How does a protein grip a helix that mixes small, greasy side chains with long, charged ones? That was the problem posed by this site on a thiamine-binding protein from Nesterenkonia. Its alanines and valines sat beside arginines and a glutamate, and covering a charge is costly unless something replaces the water around it.

The target sequence: MLVAFSVAPATADTPEGSVSAAVAEAVRIVRASGLPHETTSMFTTLEGEWDEVFEVIRRATDAVTAVSSRVSLVIKADIRPGFTHQLTEKVTRLEQQLNRE

The starting binder, a nanobody: QVQLVESGGGLVQAGGSLRLSCAASGSISSINIMGWYRQAPGKQRELVAAIDSEDRPIYADSVKGRFTISRDNAKNTVYLQMNSLKPGDTAVYYCNLDDIRGYIVTQYWGQGTQVTVSS

Modelled complex:
């Protein structure tokens, strides 16, 4: 499954330095997970199965709740039974196009 | 804003070593993560190693024990020492910096340096 998530403090009372440190810990958790991932300024996208993906999301969220009394978590999942390597397929198509020259 | 300049790639025989360097310039937050990703033809880009501004490293399982990441915070430079290289390590290696300001993460990427490991 392909899952995009975003976690942010829901209150404005947390100092920026504390938020930055918590976000850095969430980024470390994603990178240490071993899951295929892609990060933008607003969302991190993971590829994996239910348990492995949602464990990473939970741990990343916990890093933010450690410094914020209220957290906004947004999750969008694209679940296609029988399909895998969807991030890999995007990269493979790009490489094939570049190689046809 | 931020520019990443990579060096140290090349051709090496299996079992050999290479050291990659990446220097970051520009306005960089004190809270950031630098690292290396690699991409072989037809494969997804994958994390190799990362290190935060507190010198805490992360390694992909495929490189643990063979590669060592370190950084010089005064120079905003990250190093990757690659030992016991295998043909499967052949890829373009990209330097990456995640600049973290509050909940906003801005990613910067280098141009890539080719590492080729021959048998």
């Amino acid at each position: 499954m392909l899952v995009a998530f975003s976690v942010a403090p829901a209150t404005a009372d947390t100092p920026e330095g504390s938020v930055s440190a918590a976000v850095a810990e969430a980024v470390r958790i994603v990178r240490a997970s071993g899951l295929p991932h892609e990060t933008t300024s607003m969302f991190t996208t993971l590829e994996g199965e239910w348990d492995e993906v949602f464990e990473v999301i939970r741990r990343a969220t916990d890093a933010v709740t450690a410094v914020s009394s209220r957290v906004s978590l947004v999750i969008k999942a694209d679940i296609r039974p029988g399909f895998t390597h969807q991030l890999t397929e995007k990269v493979t198509r790009l490489e094939q196009q570049l190689n046809r020259e | 804003q931020v520019q990443l300049v990579e060096s140290g790639g090349g051709l090496v025989q299996a079992g050999g070593s290479l050291r990659l360097s990446c220097a970051a310039s520009g306005s960089i937050s004190s809270i950031n993560i630098m690292g290396w990703y690699r991409q072989a033809p037809g494969k997804q880009r994958e994390l190799v190693a990362a290190i935060d501004s507190e010198d805490r490293p992360i390694y992909a399982d495929s490189v643990k024990g063979r590669f060592t990441i370190s950084r010089d915070n005064a120079k905003n430079t990250v190093y990757l020492q690659m030992n016991s290289l295998k043909p499967g390590d052949t890829a373009v290696y990209y330097c990456n910096l995640d600049d973290i300001r509050g909940y906003i993460v801005t990613q910067y990427w280098g141009q890539g340096t080719q590492v080729t490991v021959s048998s």

Every structure and outcome here was predicted by computation, and none was measured at the bench. A script chose the swaps, making each mutant from the best design so far, the parent. Numbering runs sequentially along each chain rather than by an antibody scheme, and swapped residues always belong to the binder.

## Mutant 1

We begin in CDR3 with D98→W, at an aspartate that formed a salt bridge with target R31. Predicted affinity decreased sharply, and the nanobody could not be placed reliably. Tryptophan removed the charge and was probably too bulky to fit beside that arginine.

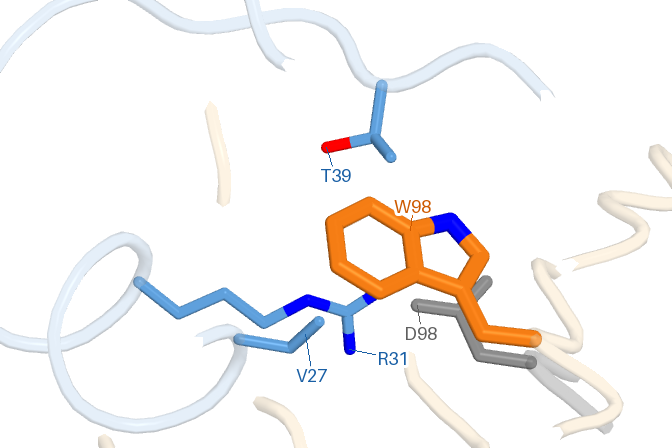
D98→W near target V27, R31 and T39, with the old side chain gray, the new one orange and target residues blue. Here and below, any dashes link polar atoms that lie close in one sampled model; some don't hold up in repeat predictions, and the text doesn't count them.

## Mutant 2

Next came I33→L and G35→D, both in CDR1. The isoleucine rested on target A24 and V27, while the glycine had no steady partner. Predicted binding was improved, and this became the parent.

L33 lay against target V27 and R28, and D35 formed a salt bridge with target R31, which lost its packing with binder Y37 and its hydrogen bond to binder N96. The new charge pair was a plausible benefit, though neither swap was tested alone.

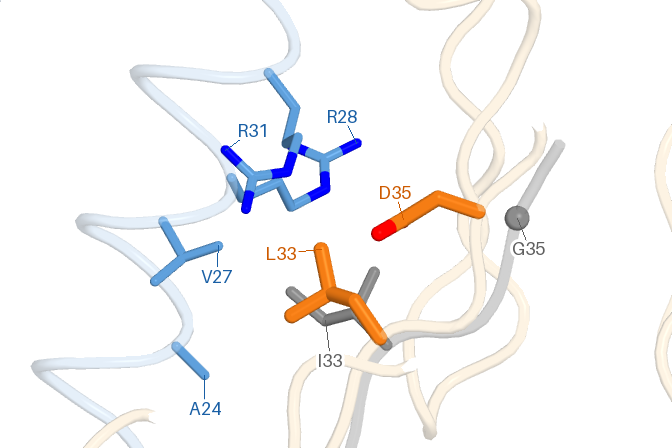
I33→L and G35→D with target A24, V27, R28 and R31.

## Mutant 3

I104→F enlarged a CDR3 residue that only grazed target S41. Predicted binding was essentially unchanged, so the parent stayed. The ring reached target M42, but binder Q44 lost a hydrogen bond to target E47, and perhaps these effects cancelled.

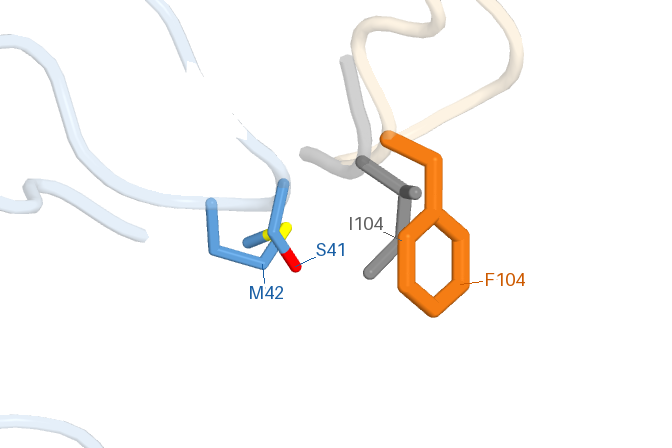
I104→F beside target S41 and M42.

## Mutant 4

L33→D put an acid where leucine met target V27 and R28, and I104→Q changed the residue skimming target S41. The pair was predicted to destabilize the complex severely, leaving no dependable model. Burying a carboxylate against valine seemed the likelier cost, although the glutamine could have contributed.

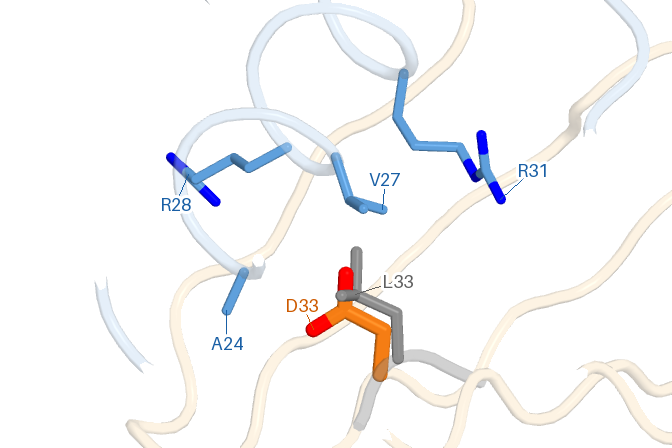
L33→D among target A24, V27, R28 and R31.

## Mutant 5

Here R56→L in CDR2 accompanied G102→F in CDR3. R56 made a salt bridge with target E25 and leaned on target R28 despite their like charges, while the backbone of G102 hydrogen-bonded to target S20.

Predicted affinity was far lower, and the binding geometry was uncertain. Leucine could not replace the charge pair, and phenylalanine may have distorted a turn that relied on glycine's flexibility.

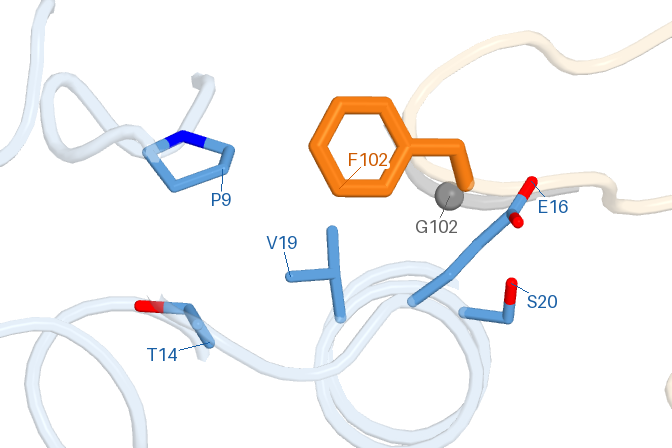
G102→F near target P9, E16, V19 and S20.

## Mutant 6

R56→H and D98→Y put rings in place of the salt-bridge partners of target E25 and R31, respectively. This mutant was greatly inferior by the score, with no trustworthy structure. Histidine is short and mostly neutral, so it probably served E25 poorly, and tyrosine may have crowded R31.

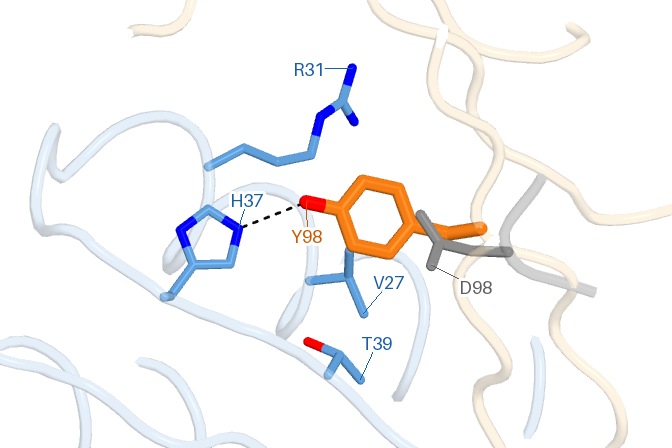
D98→Y with target V27, R31, H37 and T39.

## Mutant 7

R56→I replaced the partner of target E25, while R101→S shortened a CDR3 residue that brushed target E16 and S20. Predicted binding was strongly reduced, and no clear arrangement emerged. The arginine with more to lose was R56, but the two swaps could not be separated.

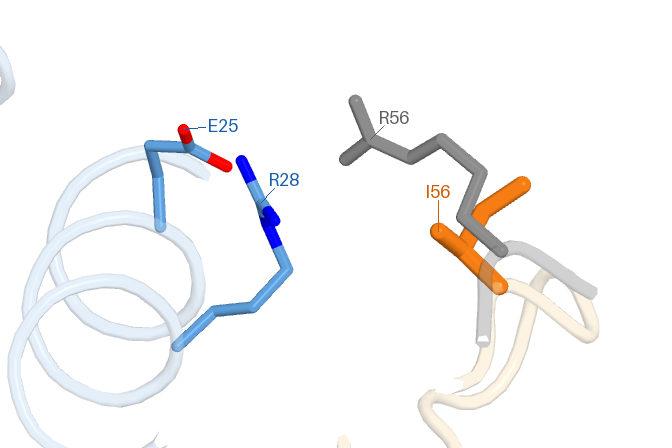
R56→I beside target E25 and R28.

## Mutant 8

I58→T altered a CDR2 residue lying across target R28, R31 and A32, and Q107→R altered a CDR3 residue touching target T39. Predicted affinity decreased, and the contacts could not be read with confidence. Threonine may have covered the arginines' hydrocarbon stems less well, or the added positive charge may have been unwelcome.

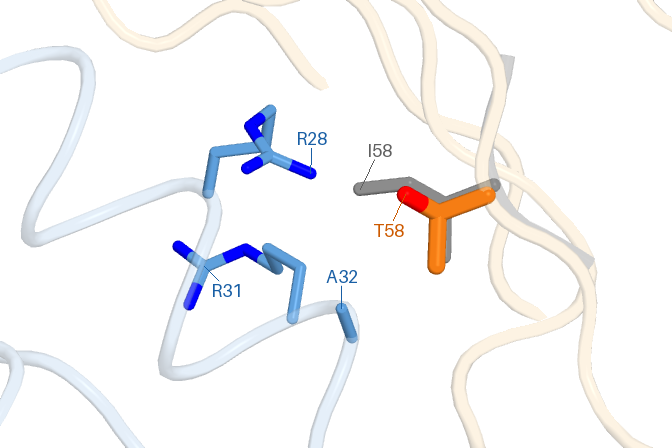
I58→T against target R28, R31 and A32.

## Mutant 9

Within CDR3, Y103→R replaced a ring resting on target A8 and P9, and V105→I extended a side chain touching target T39. Together they were predicted to stabilize the complex, and both were carried forward.

R103 retained only the contact with target A8, whereas I105 reached target V23 and V27 as well as T39. Fuller hydrophobic packing was a reasonable explanation, though the arginine may have shared the credit.

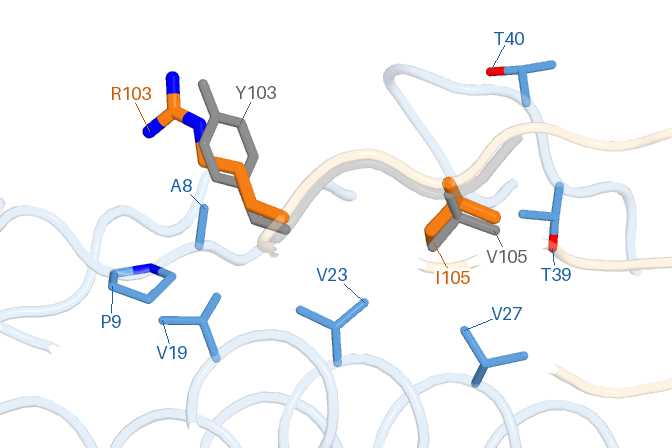
V105→I and Y103→R with target A8, P9, V23, V27 and T39.

## Mutant 10

R56→W exchanged the arginine facing target E25 and R28, and I100→L reshaped a CDR3 residue nestled against target S20, V23 and A24. Predicted affinity was much lower, without a convincing placement. Loss of the salt bridge could have explained this, but leucine's different branching might also have suited the helix poorly.

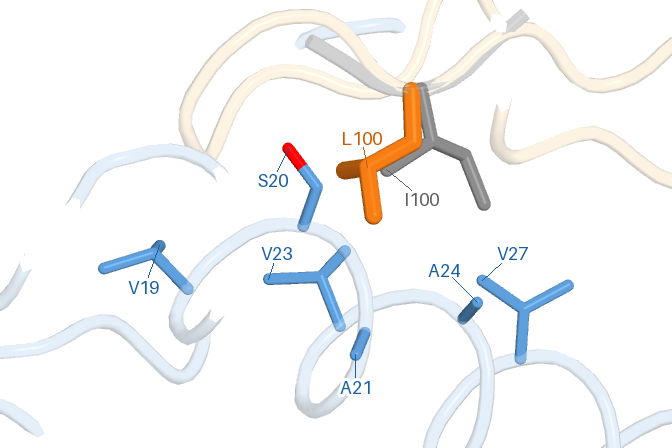
I100→L, laid onto the earlier design's pose, near target S20, V23 and A24.

## Mutant 11

I31→M changed a CDR1 contact with target S20 and A21, and G102→T changed the glycine whose backbone bonded to S20. The swaps were predicted to destabilize the complex greatly, and its geometry was unresolved. As with phenylalanine earlier, a side chain at binder position 102 may have strained the loop, although neither case isolated it.

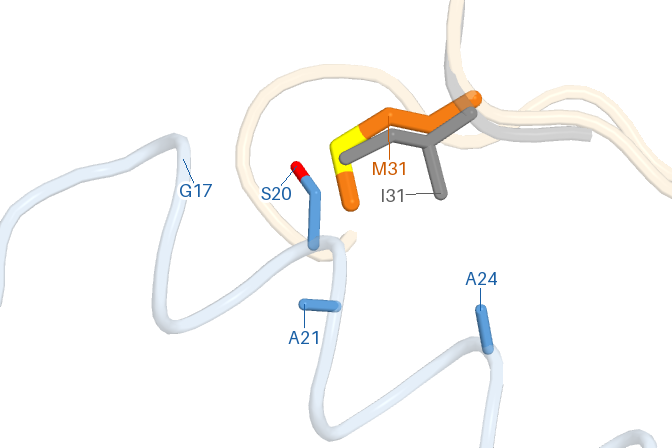
I31→M, overlaid on the earlier design's pose, with target G17, S20, A21 and A24.

## Mutant 12

D52→E added a methylene to the CDR2 acid paired with target R28. Predicted binding was reduced. The salt bridge survived, but binder I105 lost touch with target V27, suggesting that the longer side chain had nudged the nanobody out of position.

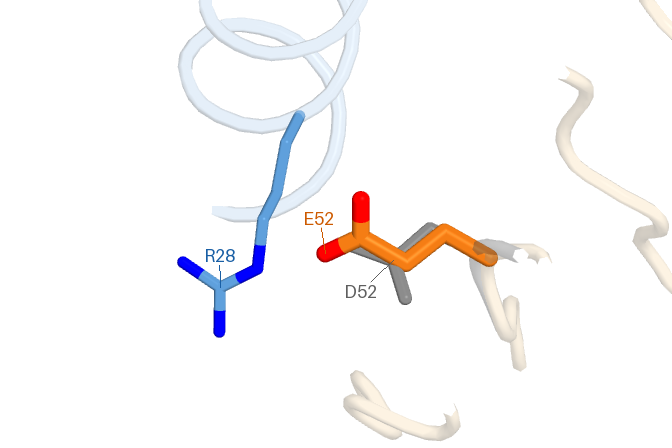
D52→E beside target R28.

## Mutant 13

L33→M and I58→L traded one hydrophobic shape for another. L33 had covered target A24, V27 and R28, and I58 had covered target R28, R31 and A32. By the score, the mutant was inferior.

L58 kept the same partners and binder D35 gained packing against target R31, but M33 lost target A24 and binder I105 lost target V27. The fit along the helix had apparently loosened.

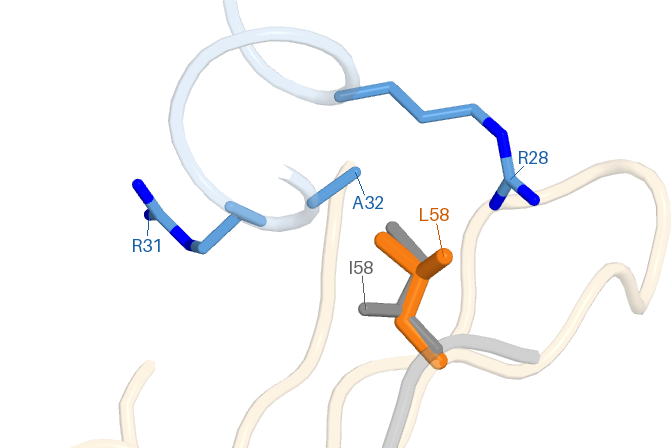
I58→L with target R28, R31 and A32.

## Mutant 14

R103→M removed the charge from the CDR3 residue lying against target A8. Predicted affinity decreased steeply, and no reliable complex was obtained. The modest contact made by the arginine did not explain so large an effect.

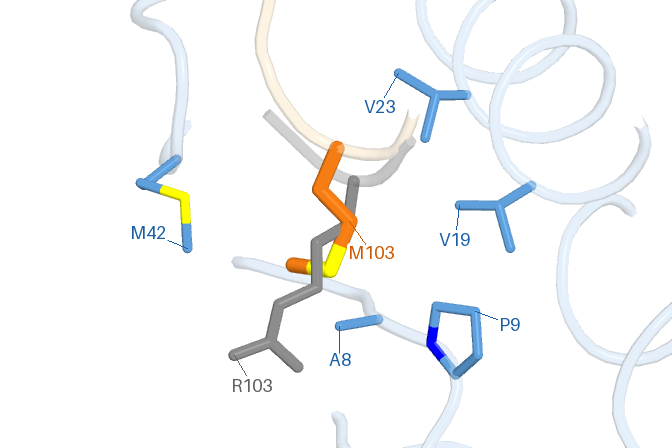
R103→M near target A8, P9, V19, V23 and M42.

## Mutant 15

D35→L and D98→E changed both aspartates that bridged to target R31. Predicted affinity stayed about the same, and the parent was retained.

E98 kept the salt bridge and L35 settled against target R31, while binder L33 lost target R28 and binder Y37 lost its hydrogen bond to R31. A single acid there appeared to be enough.

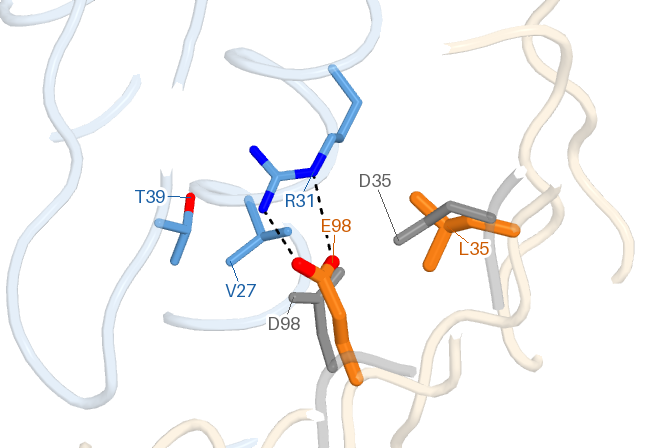
D98→E and D35→L with target V27, R31 and T39.

## Mutant 16

D35→Y and R56→I replaced the charged partners of target R31 and E25, respectively. Predicted binding was heavily reduced, with no credible binding mode. The missing bridge to E25 was again a suspect, as was an aromatic ring crowding R31.

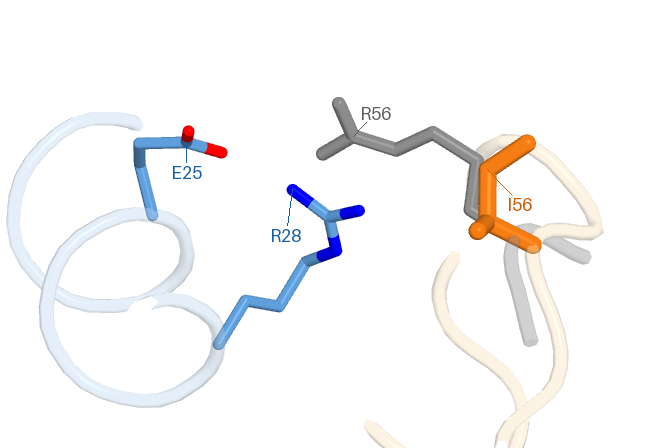
R56→I near target E25 and R28.

## Mutant 17

D98→S put a small, neutral side chain in place of an aspartate bridging to target R31. Predicted affinity increased, and the mutant became the parent.

S98 made only glancing contact with R31. Binder Q44 gained target L87, while binder I105 lost target V27 and T39. These shifts did not clearly explain the gain. With binder D35 already paired to the arginine, a second acid may have cost more in desolvation and repulsion than it returned, and serine removed it without adding bulk.

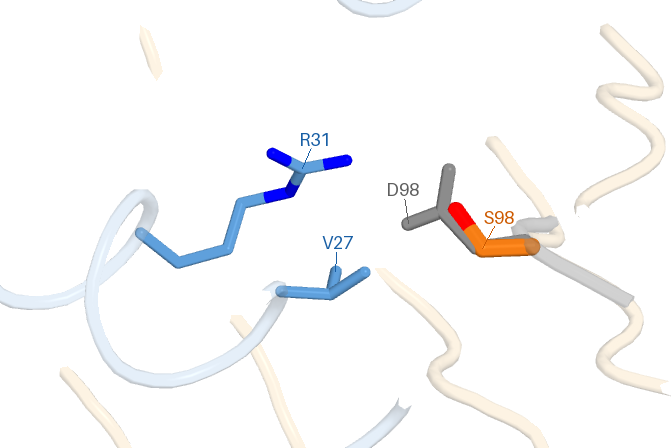
D98→S beside target V27 and R31.

## The final design

That last mutant was the best overall, carrying I33→L, G35→D, D98→S, Y103→R and V105→I. It was far superior to the start by the score, although its modelled interface was only moderately confident.

Its sequence: QVQLVESGGGLVQAGGSLRLSCAASGSISSINLMDWYRQAPGKQRELVAAIDSEDRPIYADSVKGRFTISRDNAKNTVYLQMNSLKPGDTAVYYCNLSDIRGRIITQYWGQGTQVTVSS

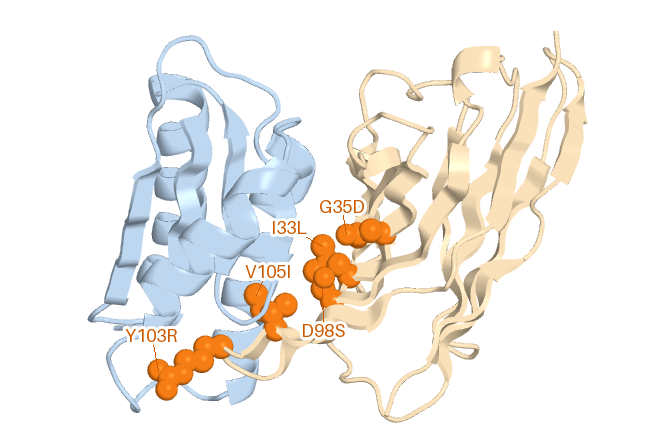
The whole final complex, with the target pale blue, the binder pale orange and side chains that differ from the start as orange spheres.

So what did this target want? The predictions favored a matching partner for each central charge on the helix: binder D35 for target R31, a short aspartate at 52 for target R28, and binder R56 for target E25. Every mutant lacking R56 fared far worse, though each carried another swap too.

Around those pairs, they favored branched hydrophobic side chains at binder positions 31, 33, 58, 100 and 105, with framework Y37 and L47, never varied, meeting target R31 and H37. In CDR3 they favored keeping glycine at 102, arginine over methionine at 103, and a small serine at 98 once D35 was present.

The changes to avoid, by these predictions, were aromatic bulk beside target R31 and a longer acid at binder position 52. On the less direct evidence of paired swaps, so were a charge at 33, a side chain at 102 and the loss of arginine at 56.